Researcher: How does a small helical binder hold a surface that mixes acidic side chains, exposed hydrophobic groups and a glycine-rich loop offering mostly backbone? That is the problem posed by this site on a DUF2513 domain-containing protein from Bacteroidota.

The target sequence is: MKRDIDLVRKILLEIEKKEDPTGWLIPEIEGYSEDEIIYHIKVLAEADFLDAKNLGGKGGFEWAAINLTWEGHEFLDAARNDTIWKKAKDIITGKMGTASFDVLKRLLIKTAATQLGL

The starting 65-residue minibinder is: NMLIMMLKKRKNALANQLVALKNQEDAVPPGSKKAKKLEKKIKKVRKEYRKVRQAYLDAMAAAQQ

Co-folded model of the target and the binder:
Amino acid sequence: MKRDIDLVRKILLEIEKKEDPTGWLIPEIEGYSEDEIIYHIKVLAEADFLDAKNLGGKGGFEWAAINLTWEGHEFLDAARNDTIWKKAKDIITGKMGTASFDVLKRLLIKTAATQLGL
Amino acid sequence: NMLIMMLKKRKNALANQLVALKNQEDAVPPGSKKAKKLEKKIKKVRKEYRKVRQAYLDAMAAAQQ
């Protein structure tokens, strides 16, 4: 399963806006299957973007998240603005087709700085 | 919508219960009597979680129409 950067951003936003900051969340996101959401929570936890718990076992496949890590917050802050997010994605798809997550983050930061005249 | 809010709260409470039970299972020897009891409870709570989650998704879809 390929990483979907739009799903990544949506998952991080759902975790940030949790009403109970000490509670665990198994997010539902319109337009995405349960398998896609589970996979992305797993790999985001492995990449240290969020803290999560594998609830899997015989007959179970859920992953729950509780909070963003520092690195998860840094990425989301760069990715939060819809205008900056769209510009960064358009650059990647227009020039490269795809990019690593690290390149995407650096591009988001650069795009935001350009918007501020820095 | 009050129904959607109630289902969401129940769904999230069940998710938190699953995490708590899983943490208890991880803290005991695999295959122990306590681990087997926890696995049975996890199975029950997971089934209820999935039922409530489906009701929540159905209510959300109905609200969009």
């Amino acid at each position: 399963m390929k990483r979907d950067i739009d799903l990544v951003r949506k998952i991080l936003l759902e975790i940030e806006k949790k009403e109970d900051p000490t509670g665990w969340l198994i997010p539902e996101i319109e337009g995405y299957s349960e398998d896609e959401i589970i996979y992305h929570i797993k790999v985001l936890a492995e990449a240290d973007f969020l803290d999560a718990k594998n609830l899997g076992g015989k007959g179970g496949f859920e992953w729950a998240a509780i909070n963003l890590t520092w690195e998860g917050h840094e990425f989301l802050d760069a990715a939060r603005n819809d205008t900056i997010w769209k510009k960064a994605k358009d650059i990647i798809t227009g020039k490269m087709g795809t990019a690593s997550f690290d390149v995407l983050k650096r591009l988001l930061i650069k795009t935001a700085a350009t918007q501020l005249g820095l | 919508n009050m129904l959607i809010m109630m289902l969401k709260k129940r769904k999230n409470a069940l998710a938190n219960q699953l995490v708590a039970l899983k943490n208890q299972e991880d803290a005991v020897p695999p295959g122990s009597k306590k681990a087997k009891k926890l696995e049975k409870k996890i199975k029950k709570v997971r089934k209820e979680y999935r039922k409530v989650r489906q009701a929540y998704l159905d209510a959300m879809a109905a609200a969009q129409q």

Modeller: Every structure here, and every gain, loss or tie, is a computational estimate rather than a measurement. In the starting model, the binder's first helix lies against target W24, I26, K53 and L55. Its second helix faces the target's G56 to G60 loop, and arginines there reach target E34 and E62.

Researcher: If the binder carries R50->F, does binding to the target suffer?

Modeller: Yes, predicted binding suffers badly. R50, in the second helix, forms a salt bridge with target E62 and a hydrogen bond to the backbone of target G59. Phenylalanine can make neither, which probably explains why the variant finds no reliable placement.

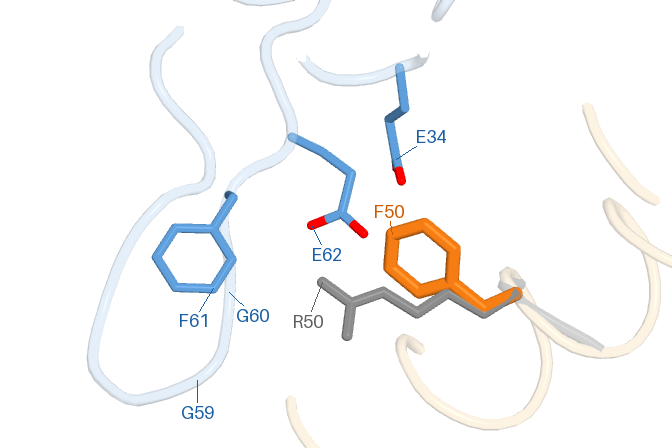
R50->F laid onto the parent's pose near target G59 and E62, with the old side chain gray, the new one orange and target residues blue. The close-ups each come from a single predicted structure, whose polar contacts are dashed; the discussion ignores those that don't recur across predictions.

Researcher: Is the target bound less tightly after N16->A + V19->K?

Modeller: Yes, far less tightly in the prediction. In the parent's first helix, N16 hydrogen-bonds to the backbone of target W24, while V19 rests on target W24 and L55. Alanine loses the polar group, and lysine brings charge to a hydrophobic patch. No dependable pose emerges, and either change could be responsible.

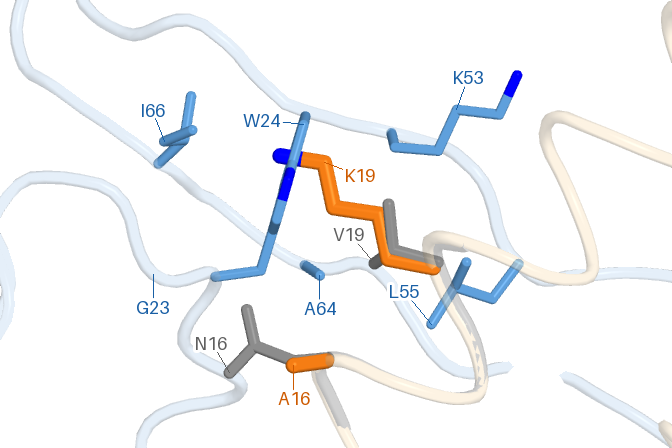
N16->A + V19->K laid onto the parent's pose near target G23, W24, K53 and L55.

Researcher: Explain briefly how R46->P + Y56->K affects binding.

Modeller: It sharply erodes predicted binding. Binder R46 hydrogen-bonds to the backbone of target L55 and pairs with target E62, whereas binder Y56 only grazes target E28. Proline cannot replace those bonds and may distort the second helix. That makes it the likelier culprit, but the docking is too uncertain to tell.

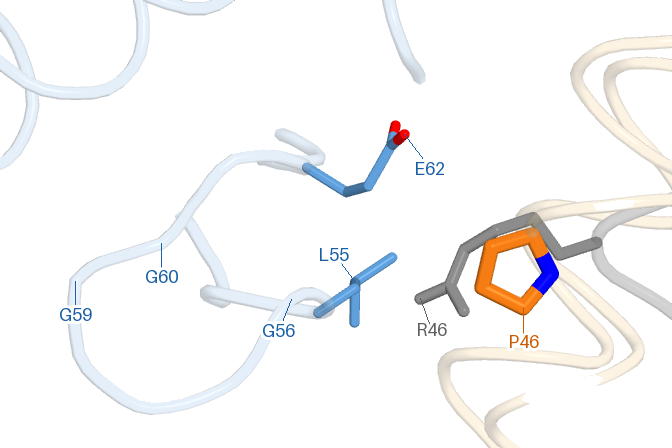
R46->P beside target L55, G59, G60 and E62.

Researcher: Is the A15->V + N16->D variant a weaker or stronger partner?

Modeller: Stronger, the model suggests, and it becomes the parent. A15 touches target I26, while the larger valine also reaches target W24, plausibly filling the hydrophobic patch better. D16 keeps the hydrogen bond to that tryptophan's backbone, though it loses the asparagine's packing. Elsewhere, binder R50 and R53 gain salt bridges to target E34 and E28 respectively, while binder K22 and R46 lose some contacts. The credit belongs to the pair.

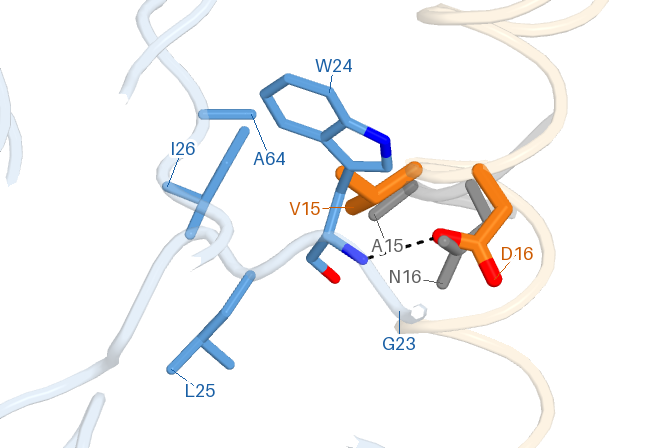
A15->V + N16->D beside target G23, W24, L25 and I26.

Researcher: Would V15->A + R46->Q hurt binding?

Modeller: Yes, severely, by the prediction. The pose shifts, and A15 touches target W24 but not I26. Q46 lies against target G56, without arginine's bond to the target L55 backbone or its salt bridge to target E62. Binder K11 also leaves target E28. Weakening both helices at once may let the binder slide.

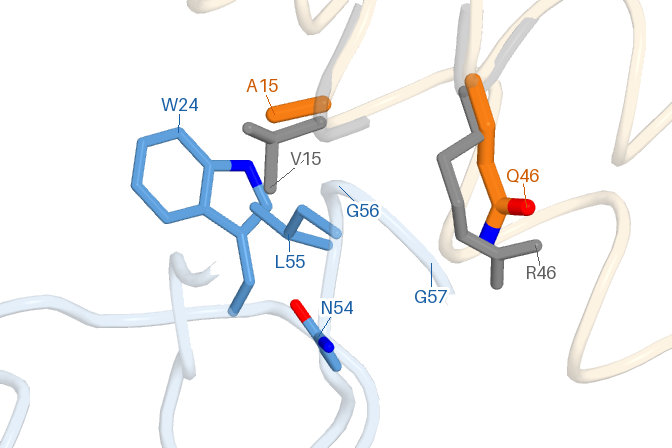
V15->A + R46->Q near target W24, L55 and G56, with the old binder laid onto the new pose.

Researcher: Does K11->L loosen the hold on the target?

Modeller: Yes, the computed hold is much looser. K11, in the first helix, lies along target E28 and forms a salt bridge with it, while leucine makes no lasting contact. Binder R53 also loses its bridge to target E34. As a lone change, this argues for positive charge at position 11.

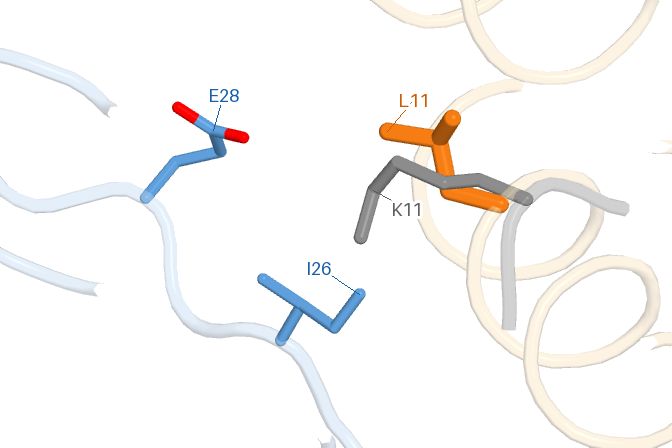
K11->L beside target I26 and E28.

Researcher: What does Y49->R do to binding?

Modeller: It boosts predicted binding and is carried forward. The second-helix tyrosine only brushes target I26, E28 and E62. Arginine forms salt bridges with both target E34 and E62, although binder R50 gives up its own bridge to E34. A long, positive side chain seems well suited to the space between these acids.

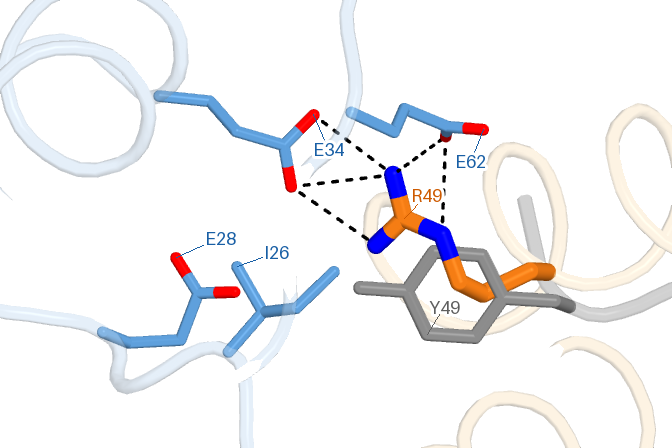
Y49->R among target I26, E28, E34 and E62.

Researcher: Does L18->N + R49->V make a weaker or stronger partner?

Modeller: Much weaker, the prediction says, with no trustworthy pose. Binder L18 sits against target L55, a hydrophobic contact that suits asparagine poorly. Valine cannot supply R49's bridges to target E34 and E62. Both losses could contribute.

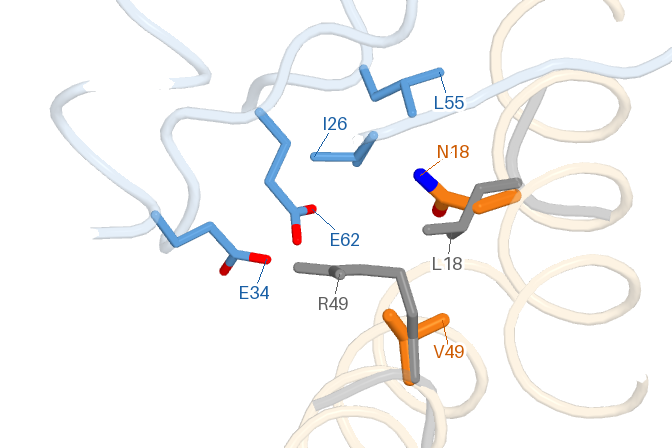
L18->N + R49->V laid onto the parent's pose near target I26, E34, L55 and E62.

Researcher: If the changes are K22->M + R46->M, does binding suffer?

Modeller: Yes, modelled binding falls steeply. Binder M22 still touches target L55 but loses lysine's hydrogen bond to the target G56 backbone. M46 nestles against target L55, G59 and E62, without arginine's backbone bond or salt bridge. The inference is that packing alone is a poor substitute for polar bonds around this loop.

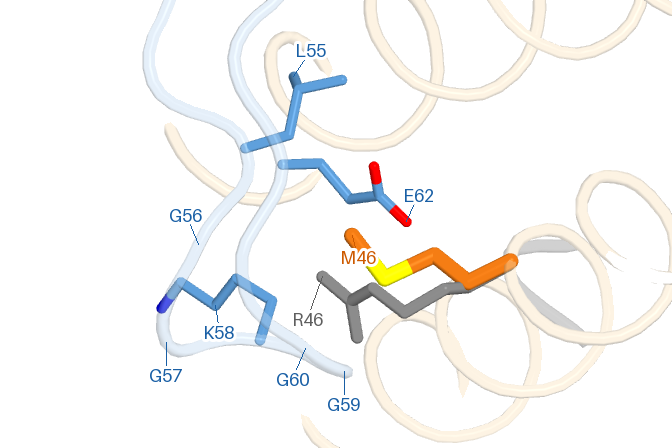
R46->M beside target L55, the G56 to G60 loop and E62.

Researcher: Is the target held less tightly after R53->L + L57->D?

Modeller: Yes, less tightly in the model. Binder R53 bridges target E28 and E34, whereas leucine merely touches E34. Binder L57 rests on target E28, but aspartate keeps no stable contact. Removing a positive charge and adding a negative one probably suits this acidic patch poorly.

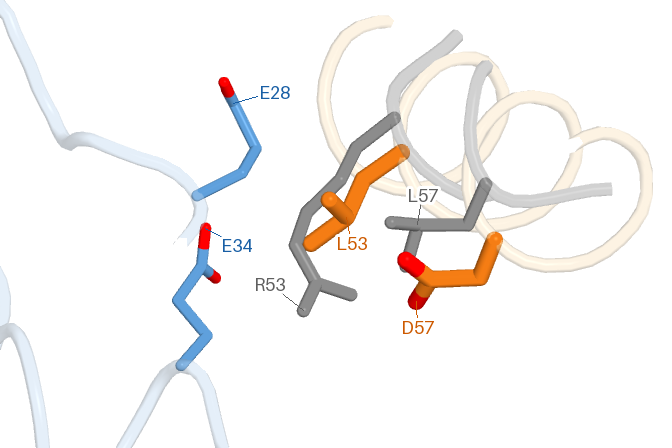
R53->L + L57->D beside target E28 and E34.

Researcher: Sum up how D26->N + R53->E alters binding.

Modeller: It greatly erodes predicted binding, and no convincing complex forms. Binder D26 pairs with target K53, a salt bridge that neutral asparagine cannot make. Glutamate at binder position 53 would face the like charges of target E28 and E34. Repulsion is plausible, though its share of the loss is unknown.

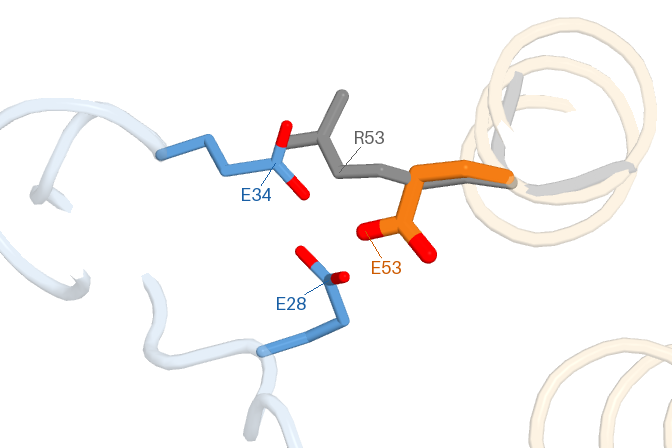
R53->E laid onto the parent's pose near target E28 and E34.

Researcher: Is V19->M + Y56->K a weaker or stronger partner?

Modeller: Far weaker, as computed, and its placement is unresolved. Binder V19 fits against target W24, K53 and L55, where a longer methionine may be crowded. Lysine removes the ring that binder Y56 now rests on target E28. Neither change appears alone in any round so far, so the cause stays open.

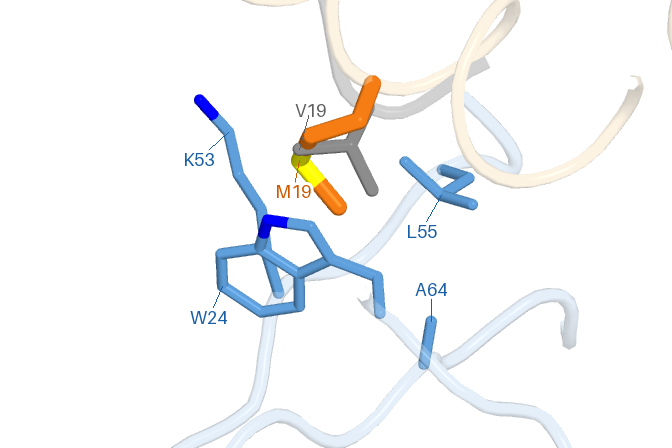
V19->M beside target W24, K53, L55 and A64.

Researcher: Would binding suffer with E39->D?

Modeller: No, it is expected to hold about steady, and the parent stays. Neither acid keeps contact with the target from this second-helix position, so shortening the side chain while retaining its charge seems to matter little.

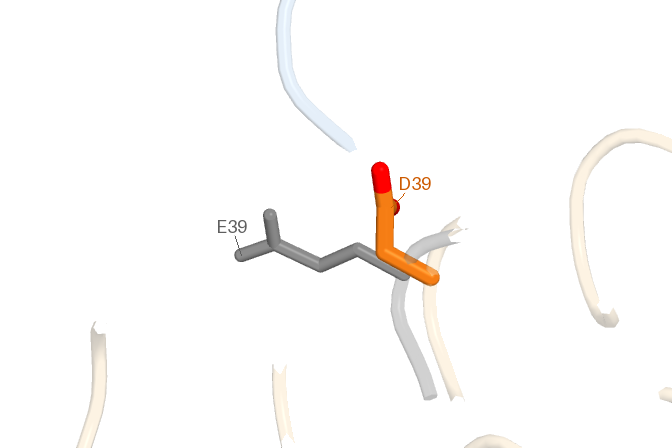
E39->D, with no target residue near enough to be drawn.

Researcher: Does R49->Y + R53->K leave the target less tightly bound?

Modeller: Yes, the predicted grip weakens. Y49 touches target I26 but gives up the bridges to target E34 and E62. The binder's new K53 keeps the bridge to target E34 and loses the one to E28. The decline agrees with the earlier preference for arginine at 49, though the lysine may contribute.

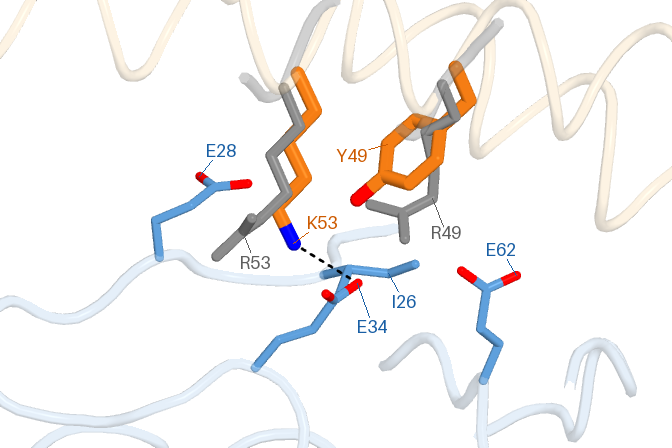
R49->Y + R53->K among target I26, E28, E34 and E62.

Researcher: Briefly, how does E39->K + R46->K affect binding?

Modeller: It improves predicted binding, giving a new parent. Among the target's backbone groups, R46 bonds only to L55, while K46 reaches L55, G56, K58 and G60. The salt bridge to target E62 goes, but lysine's compact charged tip seems to fit the loop's carbonyl oxygens well. Binder K39 only skims target K58 where E39 had no lasting contact, and binder K43 now meets target G59. The contacts point to K46, although the two changes are not separated.

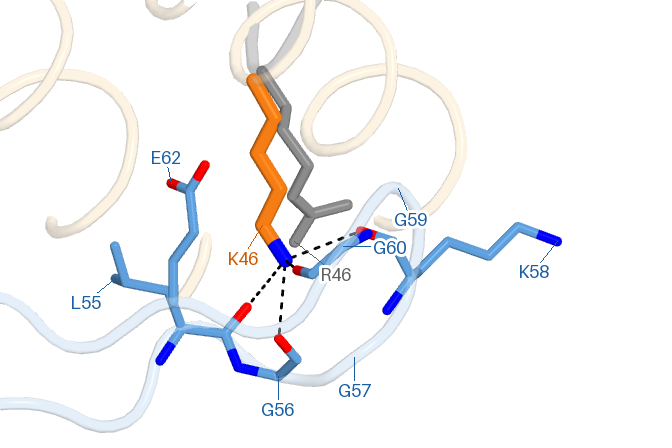
R46->K beside target L55, the G56 to G60 loop and E62.

Researcher: Is the V15->M + K46->R variant a weaker or stronger partner?

Modeller: Much weaker, according to the prediction. M15 keeps target W24 and I26, loses L25 and extends to L55 and A64. R46 regains the bridge to target E62 but retains only the L55 backbone bond. Binder D16 also comes near the like-charged target D20. Lost loop bonds may explain the drop, but methionine could share the blame.

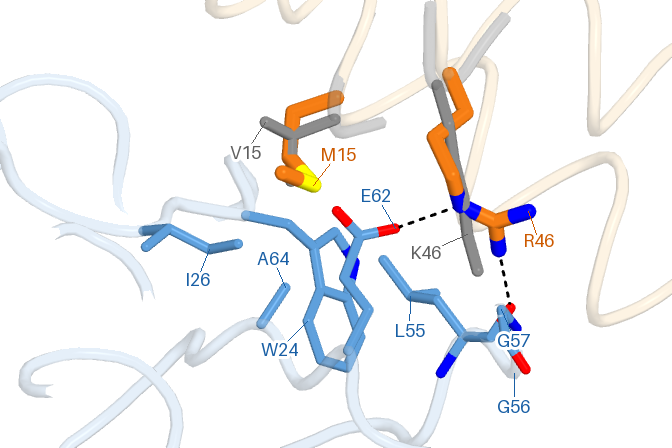
V15->M + K46->R near target W24, I26, L55, G56 and E62.

Researcher: Which design comes out best, and what does this target want?

Modeller: The best carries A15->V + N16->D + E39->K + R46->K + Y49->R. It is predicted to bind far better than the start, with a confidently modelled interface.

Its sequence is: NMLIMMLKKRKNALVDQLVALKNQEDAVPPGSKKAKKLKKKIKKVKKERRKVRQAYLDAMAAAQQ

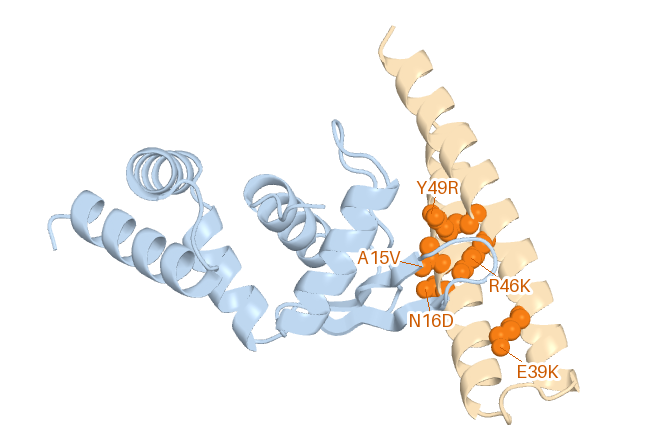
The whole final complex, with the target pale blue, the binder pale orange and side chains that differ from the start as orange spheres.

Modeller: The predictions favor positive side chains facing the target's acids: binder K11 at E28, R49 between E34 and E62, R50 at E62 and R53 near E28 and E34. Single changes support positions 11, 49 and 50 most directly. The glycine-rich loop appears to prefer a charged hydrogen-bond donor at binder position 46, with lysine fitting best.

On the first helix, they favor compact hydrophobic residues, V15, L18 and V19, over target W24, I26 and L55. Around these, binder D16 bonds to the target W24 backbone, and binder D26 pairs with target K53.

They disfavor trading the positive charges for hydrophobic groups, placing acids near target E28 and E34, and putting proline at binder position 46. Methionine at 15 or 19 and lysine at 19 or 56 also fare poorly, although that evidence comes only from paired changes.